Q: The target is the catalytic domain of a D-isomer specific 2-hydroxyacid dehydrogenase from Eubacteriales: MGNMVRILITDGMDKNATTKLIESGFEVVEKHYEVEELKEKVKEFDVIVVRSATKIRKPIIDKALETKRLKLIIRGGVGVDNIDVNYAMEHGIQVMNTPNASSISVAELTIGHMFALARYIYILPMLL

The starting antibody Fv is: VH: EVQLQQSGAELVRAGSSVKMSCKASGYTSPYYFMNWVKQRPGQGLEWIGYIYSDGDIIKYNEKFKGKTTLTVDKSSSTAYMQLRSLTSEDSAVYFCARFDNPDDNDEKIYWGQGTTLTVSS VL: DIQMTQTTSSLSASLGDRVTISCRASQDIYGDLNWYQQKPDGTVSLLIYYASKLKSGVPSRFSGSGSGTDYSLTISNLEQEDIATYFCQQDFSYPLTFGGGTKLEIK

Folding the sequences together gives this model.
């Protein structure tokens, strides 16, 4: 579908940043889910943005892979110790960090990464 | 440096309520979770809950649901915890703490000095 | 809820000793384990995060290890300032839970 990309923001984001994402055509959900809830909810999103309070470990990634909807995990910050990066990337989920931890930088990098990923999702099948 | 300054010791009667504070000072990211932790004398630590820095996200340990109310005053960078219907089981030291991922350059784990609560019968 | 168990409630050791404090989780926590030091005055501070990562400014004689359900904190070359109670804590899932603590005393 050419419908909205759905973004989950788990650990908060500045309102100006979330407004910029919405204005760029994304649906934004801002909610912190504990592990058991996140296992179910992660299937409903194309992008998840985390900081330090949410862990993206093998149990979460396995659930995301049931639908293969999740394409991008963004760490709002430099460190990625809260994400099983190699496991995610081996299974086609990209992981990006944000060198500057400002909320505006996170939103701008999210937008850039989502446009790149969306073009691969939609353009490649059309060319084949 | 970020410091968490907690309010002073409290001596209160059983059945009453108490509200204690935790004020952040120093530069911090505006995007953090303030946690509260209980320690009874000579005992371990129990997580009570957290509140997000803008006050919109709150999670309680089920054990403390109904006992506690977490709030924040964004303008003063102060988090509050209210305990109601106090009993002797509520006598403890209460800590506030930020449990952000310390690997982030702008996120670190900090503990307040603790507030001692004594509930008299 | 994930139960964290520290089977040793107190330890006595000599200056310069190497001590190891164990912590066991009731299920896999995927390395999401922190170690805290509580000094006798009640002050709590982080030592180790993500099982093995040393917090900046913590002496290198502290180290953490483990995976799955079994974790440990090691203090090499014990010093007087290491008199404290040591807690493990998982931050994999809520509620966050702590071990019962291990009190370290110098003989």
């Amino acid at each position: 579908m050419g419908n909205m990309v759905r973004i989950l923001i788990t650990d908060g984001m500045d309102k100006n940043a979330t407004t910029k994402l919405i204005e760029s055509g994304f649906e934004v959900v801002e909610k912190h889910y504990e592990v058991e809830e996140l296992k179910e909810k992660v299937k409903e999103f194309d992008v998840i943005v985390v900081r330090s309070a949410t862990k993206i470990r093998k149990p979460i990634i396995d659930k995301a892979l049931e639908t293969k909807r999740l394409k991008l995990i963004i760490r709002g910050g430099v460190g990625v110790d809260n994400i099983d990066v190699n496991y995610a990337m081996e299974h086609g989920i990209q992981v990006m960090n944000t060198p500057n931890a400002s909320s505006i930088s996170v939103a701008e990098l999210t937008i850039g990464h989502m446009f790149a990923l969306a073009r691969y999702i939609y353009i490649l099948p059309m060319l084949l | 440096e970020v410091q968490l300054q907690q309010s002073g010791a409290e001596l209160v009667r059983a059945g009453s309520s108490v509200k204690m504070s935790c004020k952040a000072s120093g530069y911090t990211s505006p995007y953090y979770f303030m946690n509260w932790v209980k320690q009874r004398p000579g005992q371990g630590l129990e997580w009570i809950g957290y509140i997000y820095s803008d006050g919109d996200i709150i999670k309680y340990n089920e054990k403390f649901k109904g006992k506690t109310t977490l709030t924040v005053d964004k303008s003063s960078s102060t988090a509050y915890m209210q305990l109601r219907s106090l009993t002797s089981e509520d006598s403890a030291v209460y800590f506030c703490a930020r449990f952000d991922n310390p690997d982030d350059n702008d996120e670190k784990i900090y503990w307040g000095q603790g507030t001692t609560l004594t509930v008299s019968s | 809820d994930i139960q964290m168990t520290q089977t040793t409630s107190s330890l006595s050791a000599s200056l310069g000793d190497r001590v190891t404090i164990s912590c066991r989780a009731s299920q896999d926590i995927y390395g999401d384990l922190n170690w805290y030091q509580q000094k006798p005055d009640g002050t709590v501070s982080l030592l180790i995060y993500y099982a093995s990562k040393l917090k900046s400014g913590v002496p290198s004689r502290f180290s953490g290890s483990g995976s799955g359900t079994d974790y440990s904190l090691t203090i090499s070359n014990l010093e007087q300032e290491d008199i404290a109670t040591y807690f493990c804590q998982q931050d994999f899932s809520y509620p966050l839970t702590f071990g019962g603590g291990t009190k370290l005393e110098i003989k």

Where does it sit?

A: Numbering sequentially along each chain, the heavy-chain loops face target Asp11, His32, Arg51 to Ala53 and Arg75. The light-chain loops face target Glu34, Val35, Lys55, Arg57, Pro59 and Asp81. All structures and binding effects here are computed by a model, not measured.

Q: What does light-chain D32S do?

A: Computed binding goes down sharply. Asp32 lies against target Lys55 and forms a salt bridge with Arg57, which neutral serine cannot do. That loss may matter here, but the mutant has no reliable pose to confirm it.

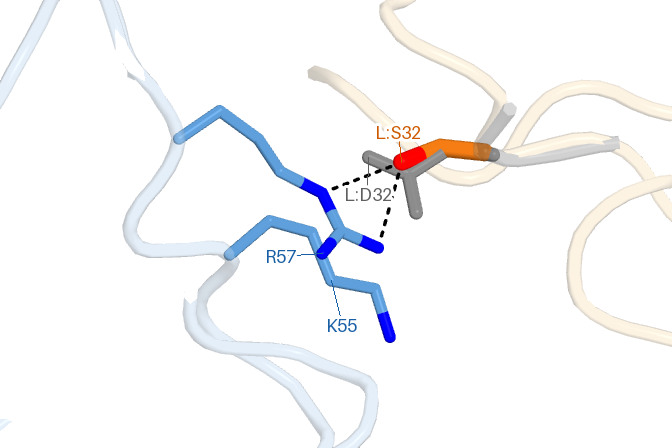
Light-chain D32S near target Lys55 and Arg57, with the old side chain gray, the new one orange and target residues blue. In every panel, a dashed line is a polar contact in that particular model; only those that persist from model to model count as bonds in the text.

Q: And heavy-chain F33N?

A: By the score it is about level with the starting design, which remains the working design. Phe33 rests on target Asp11 and Ala53, whereas the smaller asparagine only grazes Ser52 and Ala53. Heavy-chain Tyr52 trades target Gly12 for Ala53, perhaps compensating.

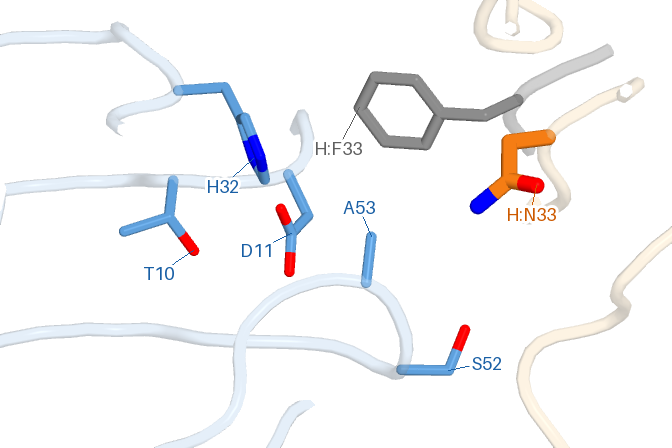
Heavy-chain F33N with target Asp11, Ser52 and Ala53.

Q: What about light-chain Y94F?

A: It underperforms in silico and is dropped. Tyr94 leans on target Glu34, and phenylalanine keeps the ring without the hydroxyl. A wholly nonpolar side chain may be a poor neighbor for a carboxylate, though the mutant's pose is too uncertain to tell.

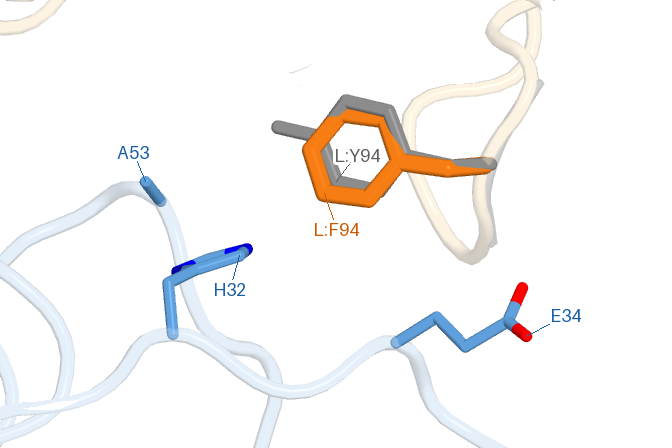
Light-chain Y94F with target His32, Glu34 and Ala53.

Q: How does heavy-chain D106E fare?

A: Computed binding is essentially unchanged, so Asp106 stays. Neither acid at this CDR-H3 position touches the target consistently. Heavy-chain Asp100 gains contact with target Ala53, to no evident benefit.

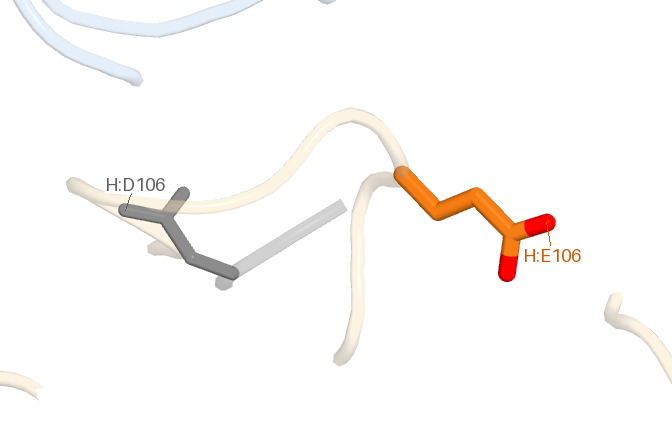
Heavy-chain D106E, with the old binder laid onto the new pose and no target residue close enough to draw.

Q: What happens with light-chain G31I?

A: This mutation is expected to enhance affinity, and it enters the working design. Gly31 has no lasting target contact, and isoleucine only brushes Arg57. Meanwhile, light-chain Tyr50 stops packing on target Arg57 and picks up Asn82, and heavy-chain Ile57 meets target His32. Replacing flexible glycine may settle CDR-L1, since the direct contact explains little.

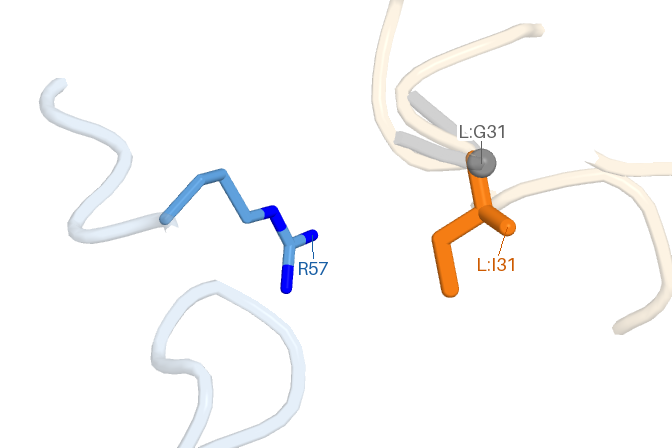
Light-chain G31I beside target Arg57.

Q: And heavy-chain Y50H with light-chain Y30Q?

A: The mutant is far inferior by the score and is discarded. Heavy-chain Tyr50 only skims target His32, but light-chain Tyr30 lies across Arg57 and Pro59, with a backbone hydrogen bond to Arg57. Aromatic rings suit proline and arginine surfaces, so losing Tyr30 is a plausible cause. However, no dependable pose emerges, and neither mutation is tested alone.

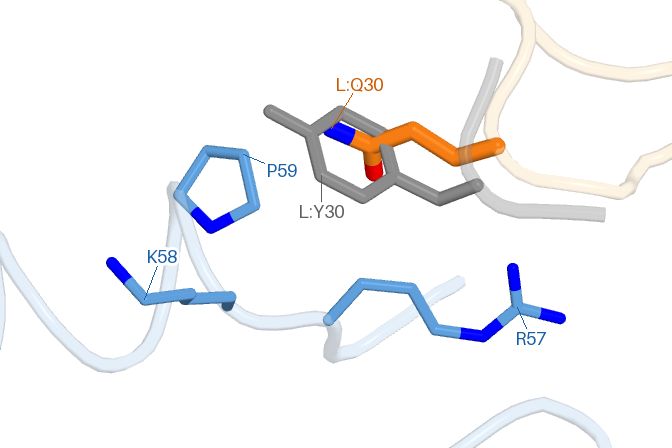
Light-chain Y30Q with target Arg57, Lys58 and Pro59.

Q: What about heavy-chain Y31D and K59Y with light-chain Y50D and Y94S?

A: Together they are expected to reduce affinity, and none is kept. Heavy-chain Asp31 replaces tyrosine packing on target Met13 and Arg51 with a salt bridge to Arg51. Heavy-chain Tyr59 covers target Glu34 more than lysine does, and light-chain Ser94 adds hydrogen bonding to that glutamate. At light-chain position 50, though, a ring resting on target Asp81 and Asn82 becomes a negative charge beside Asp81. Repulsion and lost aromatic packing may outweigh the new bonds.

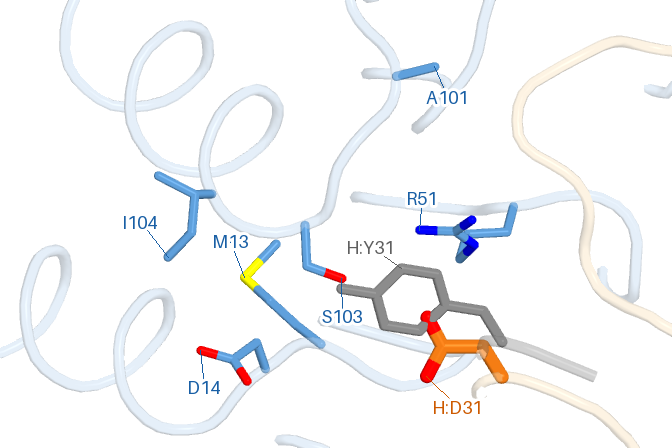
Heavy-chain Y31D with target Met13, Asp14, Arg51 and Ser103.

Q: How does light-chain F92Y compare?

A: It outperforms the working design in silico and is carried forward. Both rings sit against target Val35 and Arg57. The added hydroxyl may suit this partly polar surface, but no new contact accounts for the gain.

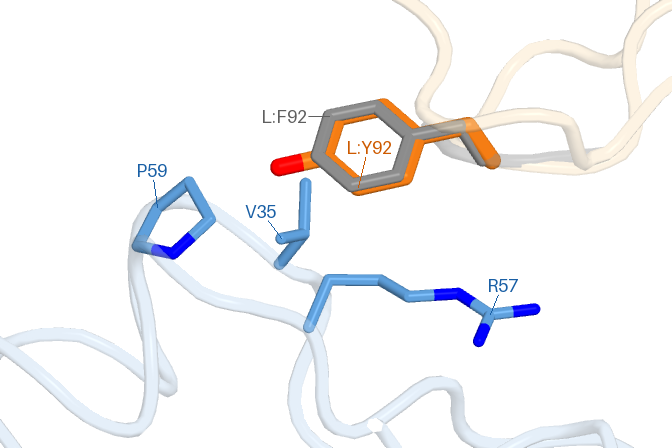
Light-chain F92Y with target Val35, Arg57 and Pro59.

Q: What does heavy-chain P102T do?

A: Computed binding holds roughly steady, so the working design keeps proline. Pro102 nestles against target Arg51, while Thr102 makes backbone hydrogen bonds with Ser52 and Arg75. Its neighbors Asp100 and Asp103 gain backbone hydrogen bonds to target Ser52 and Val78, respectively. These bonds may merely offset the loss of proline's packing and rigidity.

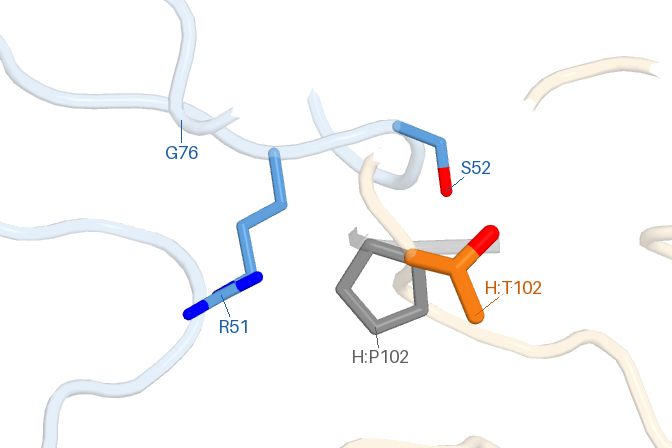
Heavy-chain P102T with target Arg51, Ser52 and Gly76.

Q: And light-chain Y30R with S93R?

A: The pair underperforms badly in silico and is set aside. Tyr30 covers target Arg57 and Pro59, and Ser93 just reaches Val35. The arginines remove a ring and bring positive charge toward target Arg57 and Lys58. Repulsion is plausible, but the pose is unresolved and either mutation could be responsible.

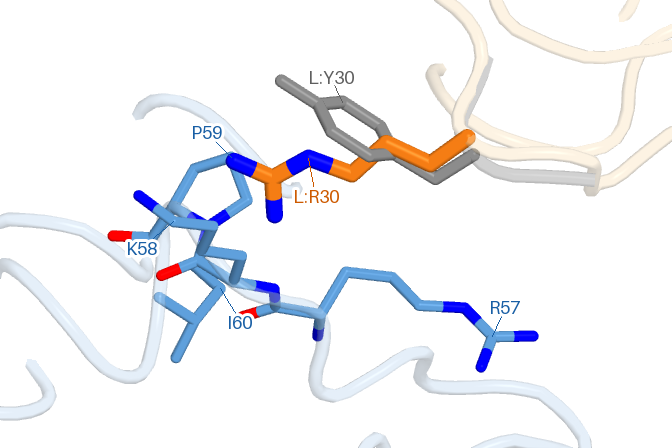
Light-chain Y30R near target Arg57, Lys58 and Pro59, with the mutant laid onto the earlier design's pose.

Q: What about heavy-chain P102T with light-chain Y94K?

A: Computed binding goes up, and both join the working design. Thr102 again replaces packing on target Arg51 with backbone hydrogen bonds to Ser52 and Arg75. Lys94 keeps tyrosine's contact with target Glu34 and adds a salt bridge. Since P102T alone changes little, lysine appears to make the difference, at least alongside Thr102. It offers Glu34 an opposite charge, which tyrosine, phenylalanine and serine all lack.

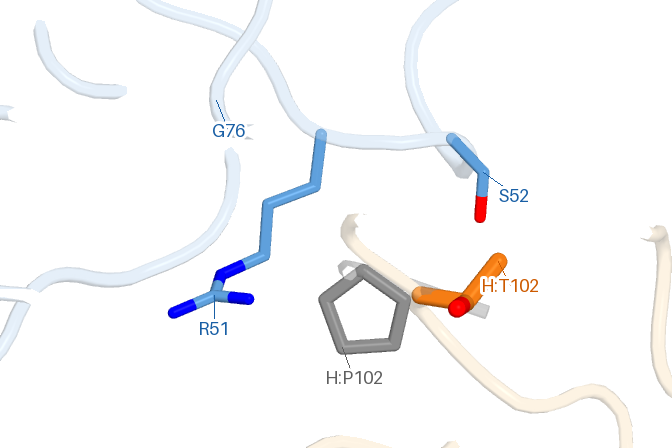
Heavy-chain P102T shown with target Arg51, Ser52 and Gly76.

Q: How do heavy-chain Y52R, N105D and D106E fare with light-chain S93A?

A: This mutant is superior by the score and becomes the working design. The mutated residues stay peripheral. Heavy-chain position 52 shifts its faint contact from target Asp11 to His32, position 105 still skirts Gly79 and Asp81, and position 106 remains clear. Light-chain position 93 still grazes target Val35.

Elsewhere, heavy-chain Asn101 gains a backbone hydrogen bond to target Arg51, while heavy-chain Tyr31 loses its packing there. The contacts do not clearly explain the result, and no single mutation can be credited.

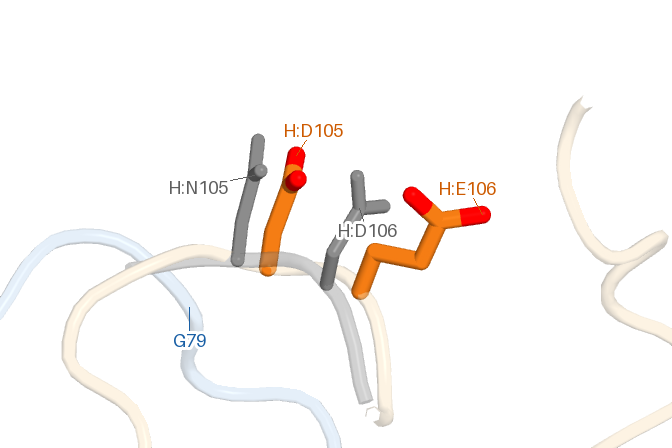
Heavy-chain N105D and D106E near target Gly79.

Q: And heavy-chain I57L with light-chain D32G?

A: They are expected to leave affinity about the same, and neither is adopted. Leucine sits on target His32 as isoleucine does. Glycine gives up Asp32's contacts with target Lys55 and Arg57, and light-chain Asp91 loses its salt bridge to Lys55. However, heavy-chain Glu107 now pairs with that lysine, and light-chain Ile31 settles against Arg57. Despite the D32S result, Asp32 seems dispensable in this background, perhaps because other residues take over.

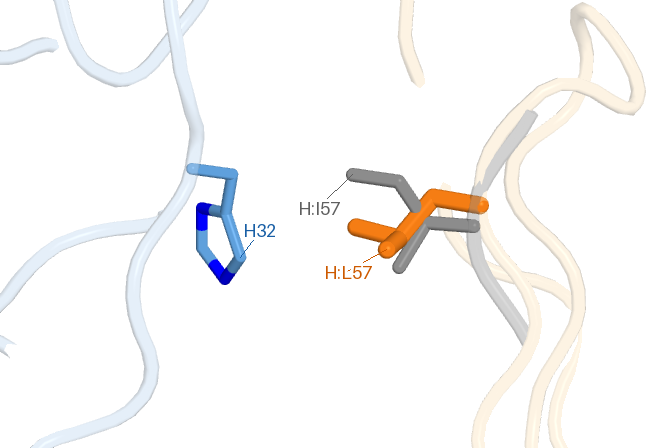
Heavy-chain I57L beside target His32.

Q: What happens with heavy-chain Y31T and light-chain Y50A?

A: Computed binding goes down, so both tyrosines stay. Heavy-chain Tyr31 rests on target Gly12, whereas threonine hardly reaches Asp11 and Arg51. Light-chain Tyr50 spans target Lys55, Asp81 and Asn82, all of which alanine leaves behind. Heavy-chain Asn101 also loses its packing on target Asp11. Lost surface contact probably explains the decline, though each mutation's share is unknown.

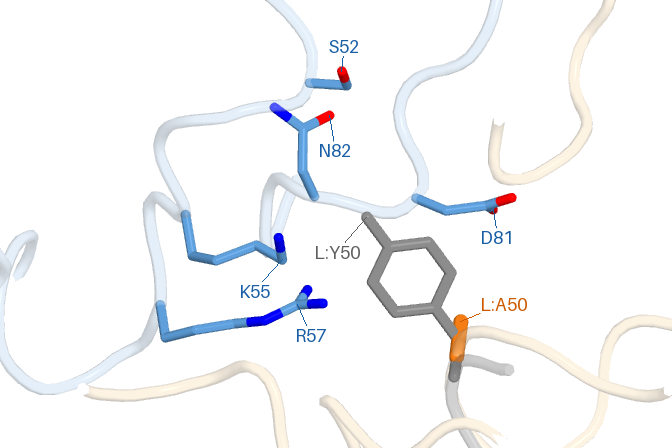
Light-chain Y50A with target Lys55, Arg57, Asp81 and Asn82.

Q: What about heavy-chain T102Q?

A: The two are comparable in silico, and threonine is retained. Glutamine preserves the backbone hydrogen bonds with target Ser52 and Arg75, suggesting that the side chain matters little here. Heavy-chain Asn101 loses its bond to target Arg51, while light-chain Lys53 gains packing on Asp81.

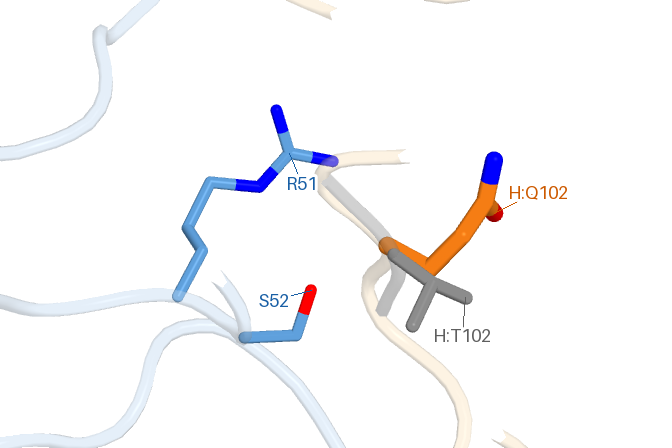
Heavy-chain T102Q with target Arg51 and Ser52.

Q: Which design is best overall?

A: The one carrying heavy-chain Y52R, P102T, N105D and D106E with light-chain G31I, F92Y, S93A and Y94K. It far outperforms the start in silico, and its interface is confidently predicted.

Its sequence is: VH: EVQLQQSGAELVRAGSSVKMSCKASGYTSPYYFMNWVKQRPGQGLEWIGYIRSDGDIIKYNEKFKGKTTLTVDKSSSTAYMQLRSLTSEDSAVYFCARFDNTDDDEEKIYWGQGTTLTVSS VL: DIQMTQTTSSLSASLGDRVTISCRASQDIYIDLNWYQQKPDGTVSLLIYYASKLKSGVPSRFSGSGSGTDYSLTISNLEQEDIATYFCQQDYAKPLTFGGGTKLEIK

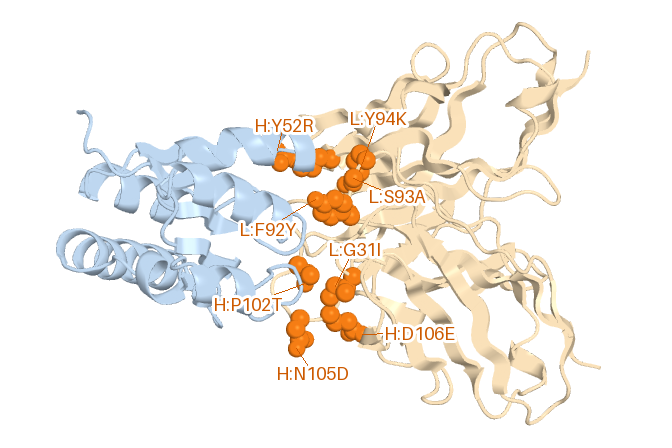
The final complex, with the target pale blue, the binder pale orange and side chains that differ from the start as orange spheres.

Q: What does this target want from a binder?

A: The predictions favor light-chain aromatics and complementary charges. Tyr30 covers target Arg57 and Pro59, Tyr92 covers Val35 and Arg57, and Tyr50 covers Lys55, Asp81 and Asn82. Isoleucine is preferred to glycine at light-chain position 31. Light-chain Lys94 and Lys53 meet target Glu34 and Asp81, while Asp32 and Asp91 meet Arg57 and Lys55, though those acids' roles can shift to other residues.

Heavy-chain residues 100 to 104 form a polar, largely backbone-mediated network with target Asp11, Arg51 to Ala53, Arg75 and Val78. Heavy-chain positions 33, 57, 102 and 106 tolerate the substitutions tried.

The predictions argue against losing the lysine opposite target Glu34. With less certainty, since the evidence comes from combined mutations, they disfavor replacing light-chain Tyr30, light-chain Tyr50 or heavy-chain Tyr31, adding positive charge near target Arg57, and placing an acid at light-chain position 50 beside target Asp81.